The target is a bacterial arsenical resistance operon repressor.

Target sequence: MNRDLVKTAKIFKAFSVAIRLEILDLLKNGEECACVLLEKLDLTQSGLSYHMKILIESGIVTAREEGKWVYYTISEQGRQKIIQMFLSSTARN

Starting binder sequence: QFTDEDIDRLERAFERIKNSDSPADERARSSIFKQFVRAFRQSTDPAVKRQAREAIERYADPSFSSSPRFLQ

The two are predicted to dock like this:
């Protein structure tokens, strides 16, 4: 099995669940506090943590901590990397 | 809208179930937590906003805040 394909599939899997796309939609306008995201979503605290871990591992989201507060942002660097992965994966000869 | 007494009641309700492992109590804690967030965002009373902010900081679930290991 090609390990690059397995790694790529795992990254694309981050986008395969509607609730994670909803999270990204809420982040389109910039950085947002975890507590505010939670208030807008039908998730428990642990449920949001689970999904954010997946998004962060994919590179599409970064987090920063300020005291006990967590803030999330769509990573432009991560976004560009994933776009290039998609283009490479679907390139025609 | 939210008063100091409302925040106190919500804190007491959270404390009664803070150590429960049940899924129903996890949902209840999250529902109460969202009310702290609403109070912080929507109240015009600075004292209520401060109290709500303190409740958010006190009652955030450890799994909710990203651990440094997870982010690294």
């Amino acid at each position: 099995m090609n390990r690059d394909l397995v790694k790529t599939a795992k990254i694309f899997k981050a986008f395969s669940v509607a609730i994670r796309l909803e999270i990204l939609d809420l982040l389109k306008n910039g950085e947002e506090c975890a507590c505010v995201l939670l208030e807008k979503l039908d998730l428990t605290q642990s449920g949001l943590s689970y999904h954010m871990k997946i998004l962060i591992e994919s590179g599409i989201v970064t987090a920063r901590e300020e005291g006990k507060w967590v803030y999330y942002t769509i990573s432009e660097q991560g976004r560009q990397k994933i776009i290039q992965m998609f283009l490479s994966s679907t390139a025609r000869n | 809208q939210f008063t100091d007494e409302d925040i106190d009641r919500l804190e007491r309700a959270f404390e009664r179930i803070k150590n429960s492992d049940s899924p129903a109590d996890e949902r209840a804690r999250s529902s109460i937590f969202k009310q702290f967030v609403r109070a912080f965002r929507q109240s015009t009373d600075p004292a209520v906003k401060r109290q709500a902010r303190e409740a958010i900081e006190r009652y955030a679930d450890p799994s909710f805040s990203s651990s440094p290991r997870f982010l690294q």

Every structure and binding outcome here is computed, not measured by experiment.

Is the p.Phe33Leu/p.Lys34Ile candidate predicted to bind more tightly or more loosely than the template, the best binder so far? Far more loosely. In the binder's second helix, Phe33 rests against target Leu38 and Gln45, while Lys34 lies along target Leu38 and Glu39 and hydrogen-bonds to the backbone of Leu41 and Leu43. Isoleucine's side chain cannot form those bonds, but no reliable pose emerges to show which substitution matters.

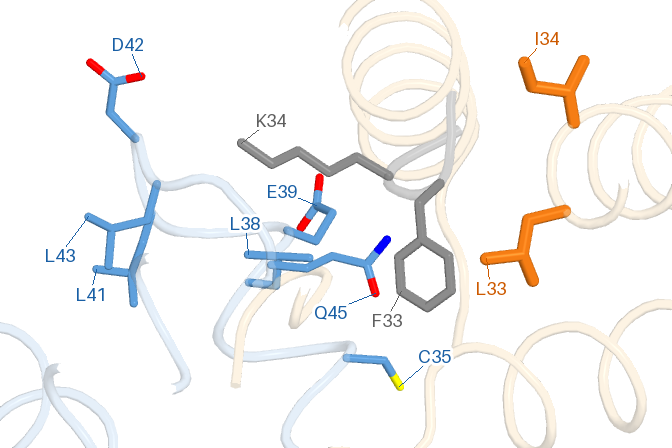
The p.Phe33Leu/p.Lys34Ile candidate is overlaid on the template's pose near target Leu38, Glu39 and Gln45, with old side chains gray, new ones orange and target residues blue. Dashes in these pictures mark polar contacts in a single prediction; some don't hold up in repeat predictions, and the text doesn't count them.

Is p.Ala60Gly/p.Phe70Trp predicted to bind more strongly? No, it appears weaker. In the binder's loop, position 60 only grazes target Gln45 either way. Trp70 keeps phenylalanine's contact with target Lys53 and adds Met52 and Ile56, so the contacts do not explain the decline.

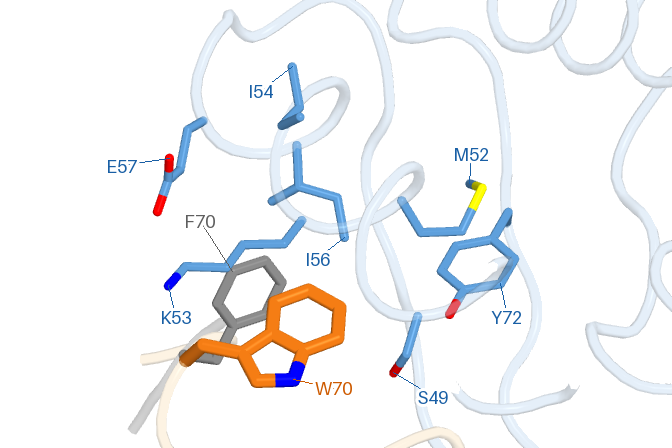
Substitution p.Phe70Trp is shown near target Met52, Lys53 and Ile56.

Does p.Arg27Leu/p.Ser65Tyr improve or worsen predicted binding? It worsens it. Helix position 27 gives up a glancing touch on target Thr44, and the bulky loop Tyr65 merely brushes target Cys35 and Val70. Binder Ser30 loses its hydrogen bond to the target's Gln45 backbone, and binder Phe64 leaves Cys35 and Leu38, suggesting that neighboring contacts are disturbed.

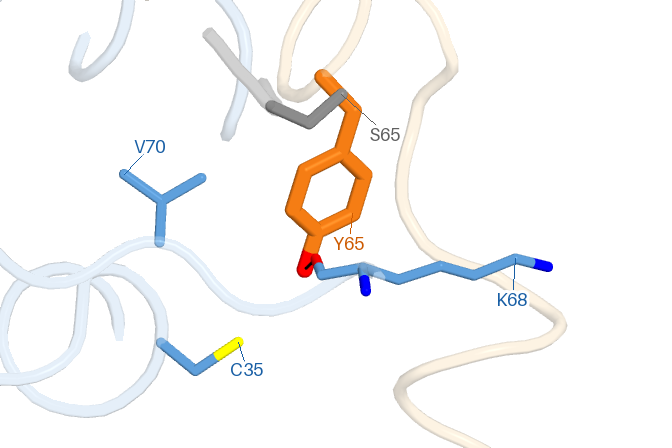
Substitution p.Ser65Tyr is shown near target Cys35, Lys68 and Val70.

Would p.Phe33Ile be expected to lose grip on the target? No, its modelled grip tightens, and it becomes the template. Ile33 keeps the contact with target Leu38 but drops Gln45, and binder Ser63 now bonds to target Ser49 through its side chain instead of its backbone. A compact, branched hydrophobe may fit beside Leu38 better than a ring does.

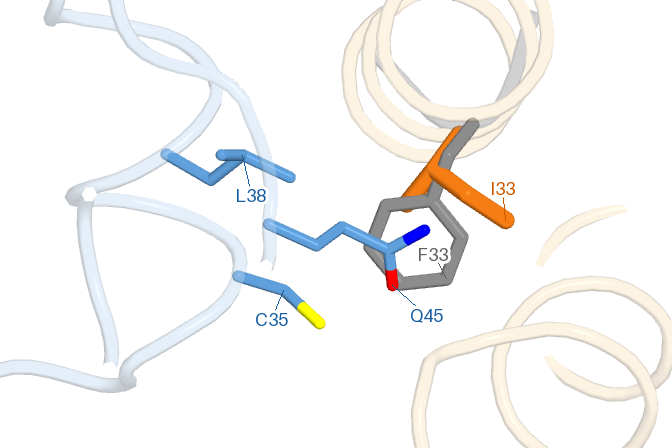
Substitution p.Phe33Ile is shown near target Cys35, Leu38 and Gln45.

Should p.Asp61Glu/p.Ser63Gly be avoided? On this template, yes: predicted binding drops. Loop residue Glu61 retains aspartate's packing and backbone hydrogen bond with target Gln45. Gly63 has no hydroxyl to bond with target Ser49, a plausible cost, though neither substitution is isolated.

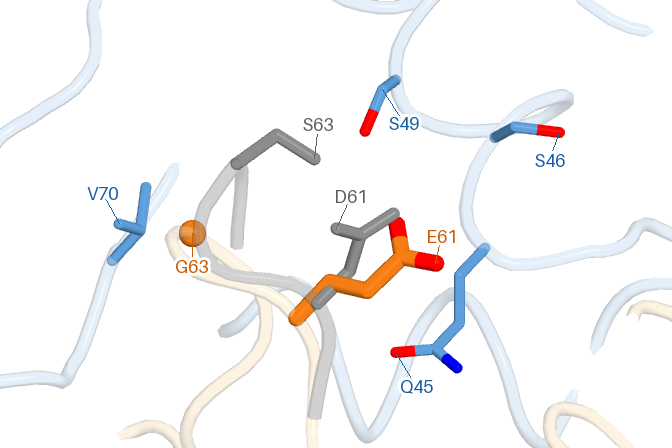
Substitutions p.Asp61Glu/p.Ser63Gly are shown near target Gln45, Ser46 and Ser49.

How does p.Val37Ile/p.Phe70Tyr compare with the template in predicted affinity? It falls far short. Helix residue Ile37 still meets target Cys35 and Glu39 but trades Val36 for Leu38, and binder Lys34 loses its packing on Glu39. Tyr70 reaches target Lys53, where this template's Phe70 has no stable contact. The larger residue at 37 may crowd the Lys34 site.

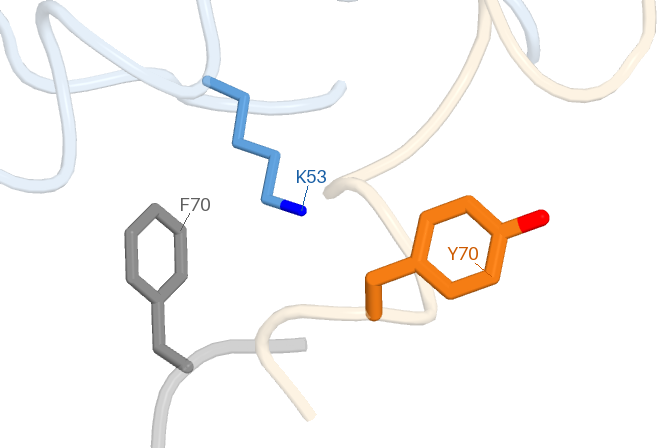
Substitution p.Phe70Tyr is shown beside target Lys53, with the old binder overlaid on the new pose.

Is p.Lys34Gly modelled to bind more tightly or more loosely? Far more loosely, with no trustworthy pose. This lone substitution removes both the carbon chain lying against target Leu38 and Glu39 and the amine bonding to the backbone of Leu41 and Leu43. Lys34 looks like an anchor, although glycine may also weaken the helix.

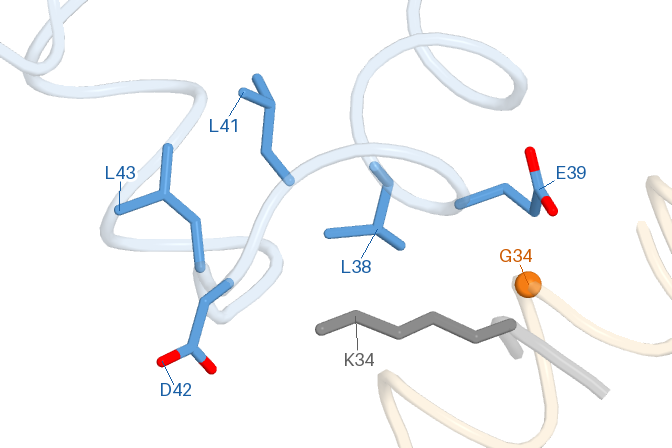
Substitution p.Lys34Gly is shown near target Leu38, Glu39, Leu41 and Leu43.

Is p.Glu26Gln/p.Lys34Asn predicted to bind more strongly? No, it appears much weaker and finds no dependable pose. Helix residue Glu26, which touches target Thr44 and hydrogen-bonds to Ser46, loses its charge. Asn34 is polar but probably too short to replace lysine, fitting the other declines at that position.

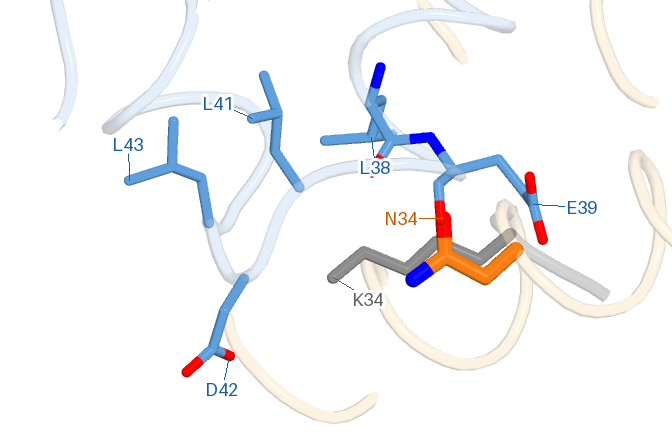
Substitution p.Lys34Asn is overlaid on the template's pose near target Leu38, Glu39, Leu41 and Leu43.

Does p.Glu26Met improve or worsen computed binding? It worsens it. Methionine holds no lasting target contact, so the packing on Thr44 and the bond to Ser46 both go. These target hydroxyls seem to suit a carboxylate better than a nonpolar chain of similar length.

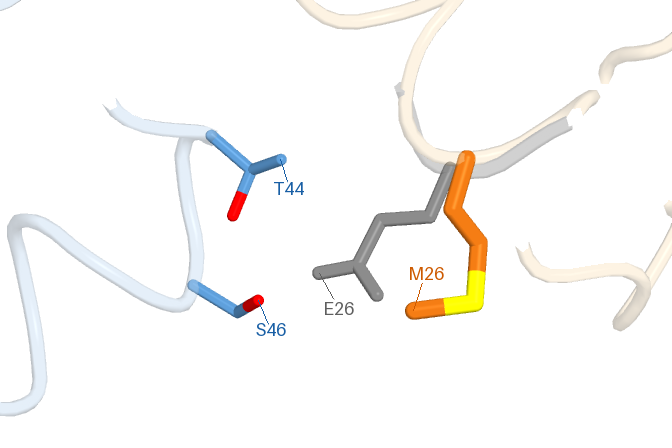
Substitution p.Glu26Met is shown near target Thr44 and Ser46.

Would p.Phe64Ile/p.Ser65Ile be expected to lose grip? No, its predicted grip tightens, making it the new template. In the loop, Ile64 keeps target Ala34, Gln45 and Leu48 and exchanges Leu38 for Cys35. Ile65 packs against target Lys68 and Trp69, whereas serine only skimmed the surface. Binder Phe40 gains contact with Trp69, and binder Ser66 forms a backbone-to-backbone hydrogen bond with Lys68, though Ser63 loses its bond to target Ser49. Together, the branched residues may seat the loop against the target's strand region.

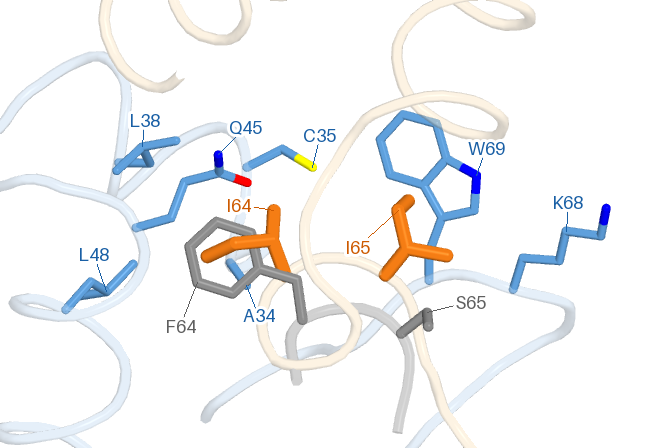
Substitutions p.Phe64Ile/p.Ser65Ile are shown near target Ala34, Cys35, Gln45, Leu48, Lys68 and Trp69.

Should p.Phe40Met/p.Asp61Glu be avoided? Not necessarily; it is predicted to be about neutral, and the template stays. Met40, in the second helix, covers target Trp69 as phenylalanine does. Glu61 preserves the bond to target Gln45, which uses the binder's backbone and so may depend little on side-chain length.

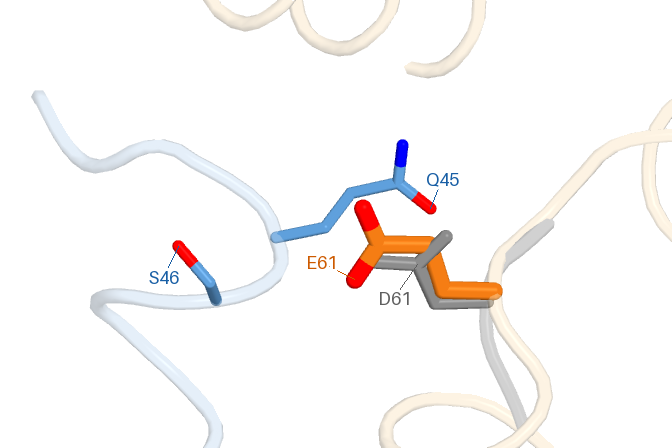
Substitution p.Asp61Glu is shown near target Gln45 and Ser46.

How does p.Arg41Gly/p.Ser63Ala compare in predicted affinity? It falls well below the template. Helix residue Arg41 packs on target Val36 and forms a salt bridge with Glu39, despite the like charge of nearby Lys40; glycine only grazes Val36. Position 63 makes faint contact either way. The pose shifts, bringing binder Val37 and Phe40 onto Val36 while binder Glu26 and Ser30 lose their hydrogen bonds. The salt bridge may help hold the helix in register.

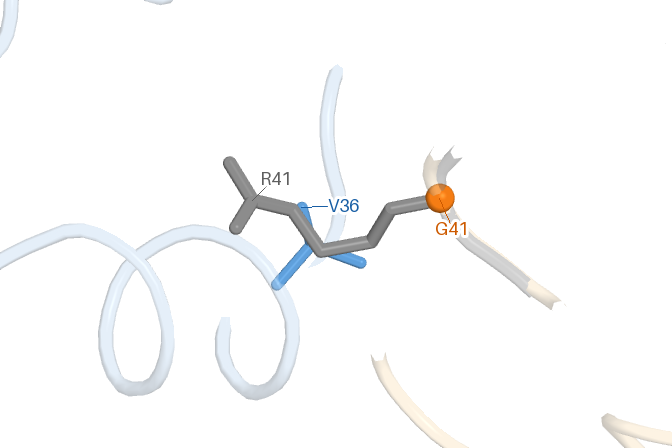
Substitution p.Arg41Gly is shown beside target Val36, with the old binder overlaid on the new pose.

Is p.Glu26Asn/p.Glu57Met expected to bind more tightly or more loosely? More loosely. The shorter Asn26 loses the hydrogen bond to target Ser46. Met57, in the third helix, still lies against target Lys68 and Trp69 but lacks glutamate's hydrogen bond to Trp69. Binder Phe40 also leaves Trp69, and a new bond from binder Ser66 to target Glu65 apparently does not compensate.

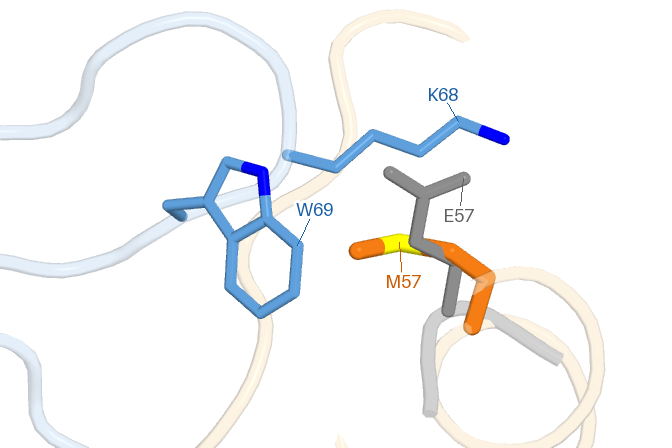
Substitution p.Glu57Met is shown near target Lys68 and Trp69.

Is p.Arg38Phe/p.Arg41Leu predicted to bind more strongly? No, it appears far weaker, and no credible pose is found. Both helix arginines form salt bridges with target Glu39. Nonpolar replacements probably leave that acid without a partner, although the two contributions cannot be separated.

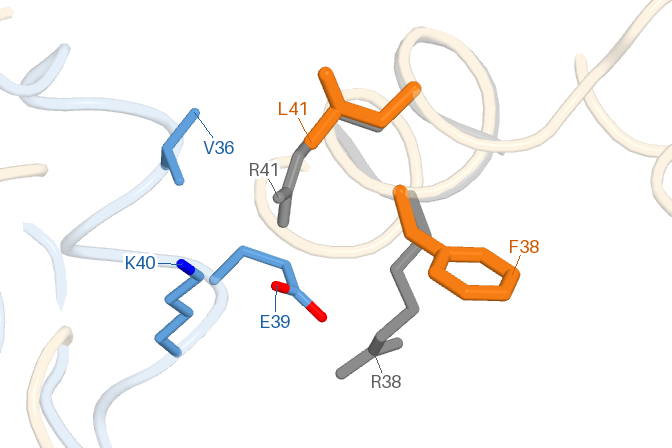
Substitutions p.Arg38Phe/p.Arg41Leu are overlaid on the template's pose near target Val36, Glu39 and Lys40.

Does p.Glu26Tyr/p.Phe70Trp improve or worsen modelled binding? It worsens it. Tyr26 forfeits the bond to target Ser46 and settles nowhere on the target. Trp70 again covers target Met52, Lys53 and Ile56, where this template's Phe70 only brushes Ser49 and Tyr72. The added packing seems not to repay the loss of glutamate.

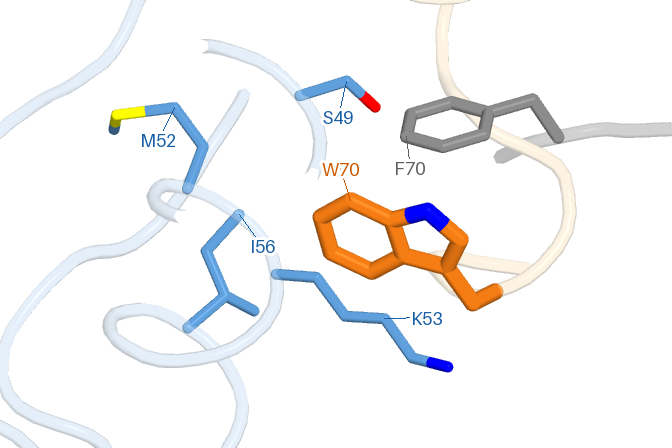
Substitution p.Phe70Trp is shown near target Met52, Lys53 and Ile56, with the old binder overlaid on the new pose.

Would p.Glu57Val/p.Ser66Asp be expected to lose grip? Yes, its predicted grip loosens sharply, leaving no reliable pose. Val57 cannot make glutamate's hydrogen bond to target Trp69. Asp66 puts a negative charge where serine pairs with the backbone of target Lys68, possibly too near target Glu65. Either could be responsible.

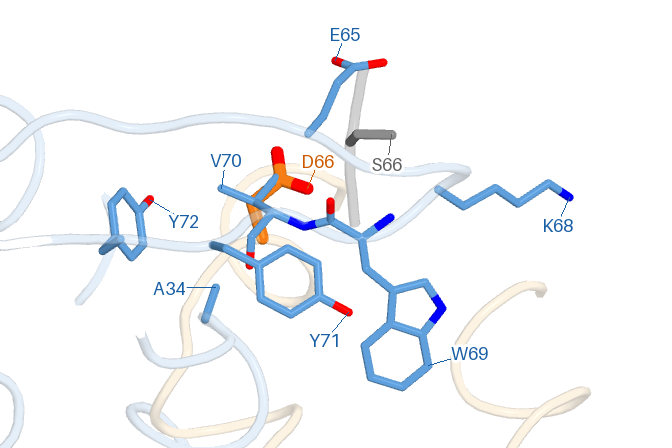
Substitution p.Ser66Asp is overlaid on the template's pose near target Glu65, Lys68 and Trp69.

Should p.Phe40Met/p.Ser63Gly be avoided? No, it boosts predicted binding and becomes the template. Met40 stays on target Trp69, Gly63 makes only light contacts, and binder Ile64 loses target Leu48, so the contacts do not explain the gain. Unlike in the earlier Gly63 candidate, serine here has no bond to target Ser49 to lose, and glycine's flexibility may help the loop settle. Neither substitution is tested alone.

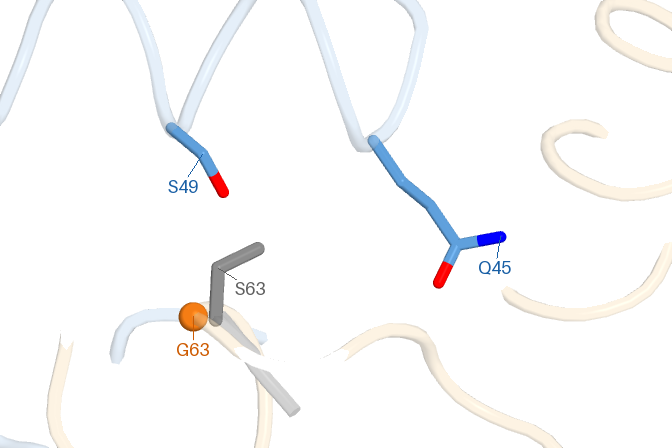
Substitution p.Ser63Gly is shown near target Gln45 and Ser49.

The best design overall carries p.Phe33Ile/p.Phe40Met/p.Ser63Gly/p.Phe64Ile/p.Ser65Ile. It has a confidently modelled interface and is predicted to bind far better than the starting binder.

Final binder sequence: QFTDEDIDRLERAFERIKNSDSPADERARSSIIKQFVRAMRQSTDPAVKRQAREAIERYADPGIISSPRFLQ

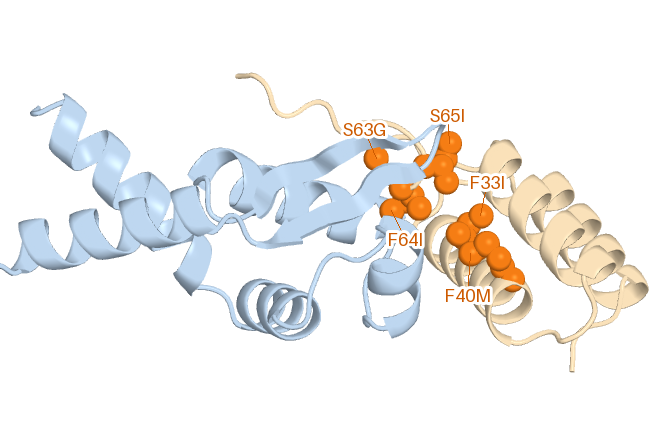
The whole final complex is shown with the target pale blue, the binder pale orange and side chains that differ from the start as orange spheres.

The predictions favor a binder whose second helix keeps its charged residues: Lys34 reaching the backbone of target Leu41 and Leu43, Arg38 and Arg41 pairing with target Glu39, and Glu26 bonding to target Ser46. Between them, binder Ser30 bonds to the backbone of target Gln45. Compact hydrophobes suit the patch around target Cys35, Leu38 and Gln45, supplied by binder Ile33, Val37 and Ile64. Target Trp69 appears to want both packing, from binder Met40, Arg53 and Ile56, and a hydrogen bond, from Glu57. In the loop, the favored combination is Gly63, Ile64 and Ile65, with the backbones of Asp61 and Ser66 bonding to target Gln45 and Lys68.

The predictions argue against replacing Lys34 or Glu26 and, less certainly because the substitutions come in pairs, against removing the arginines at 38 and 41 or the glutamate at 57. Larger aromatics at 65 or 70 appear only in candidates predicted to bind more weakly, even when they touch more of the target.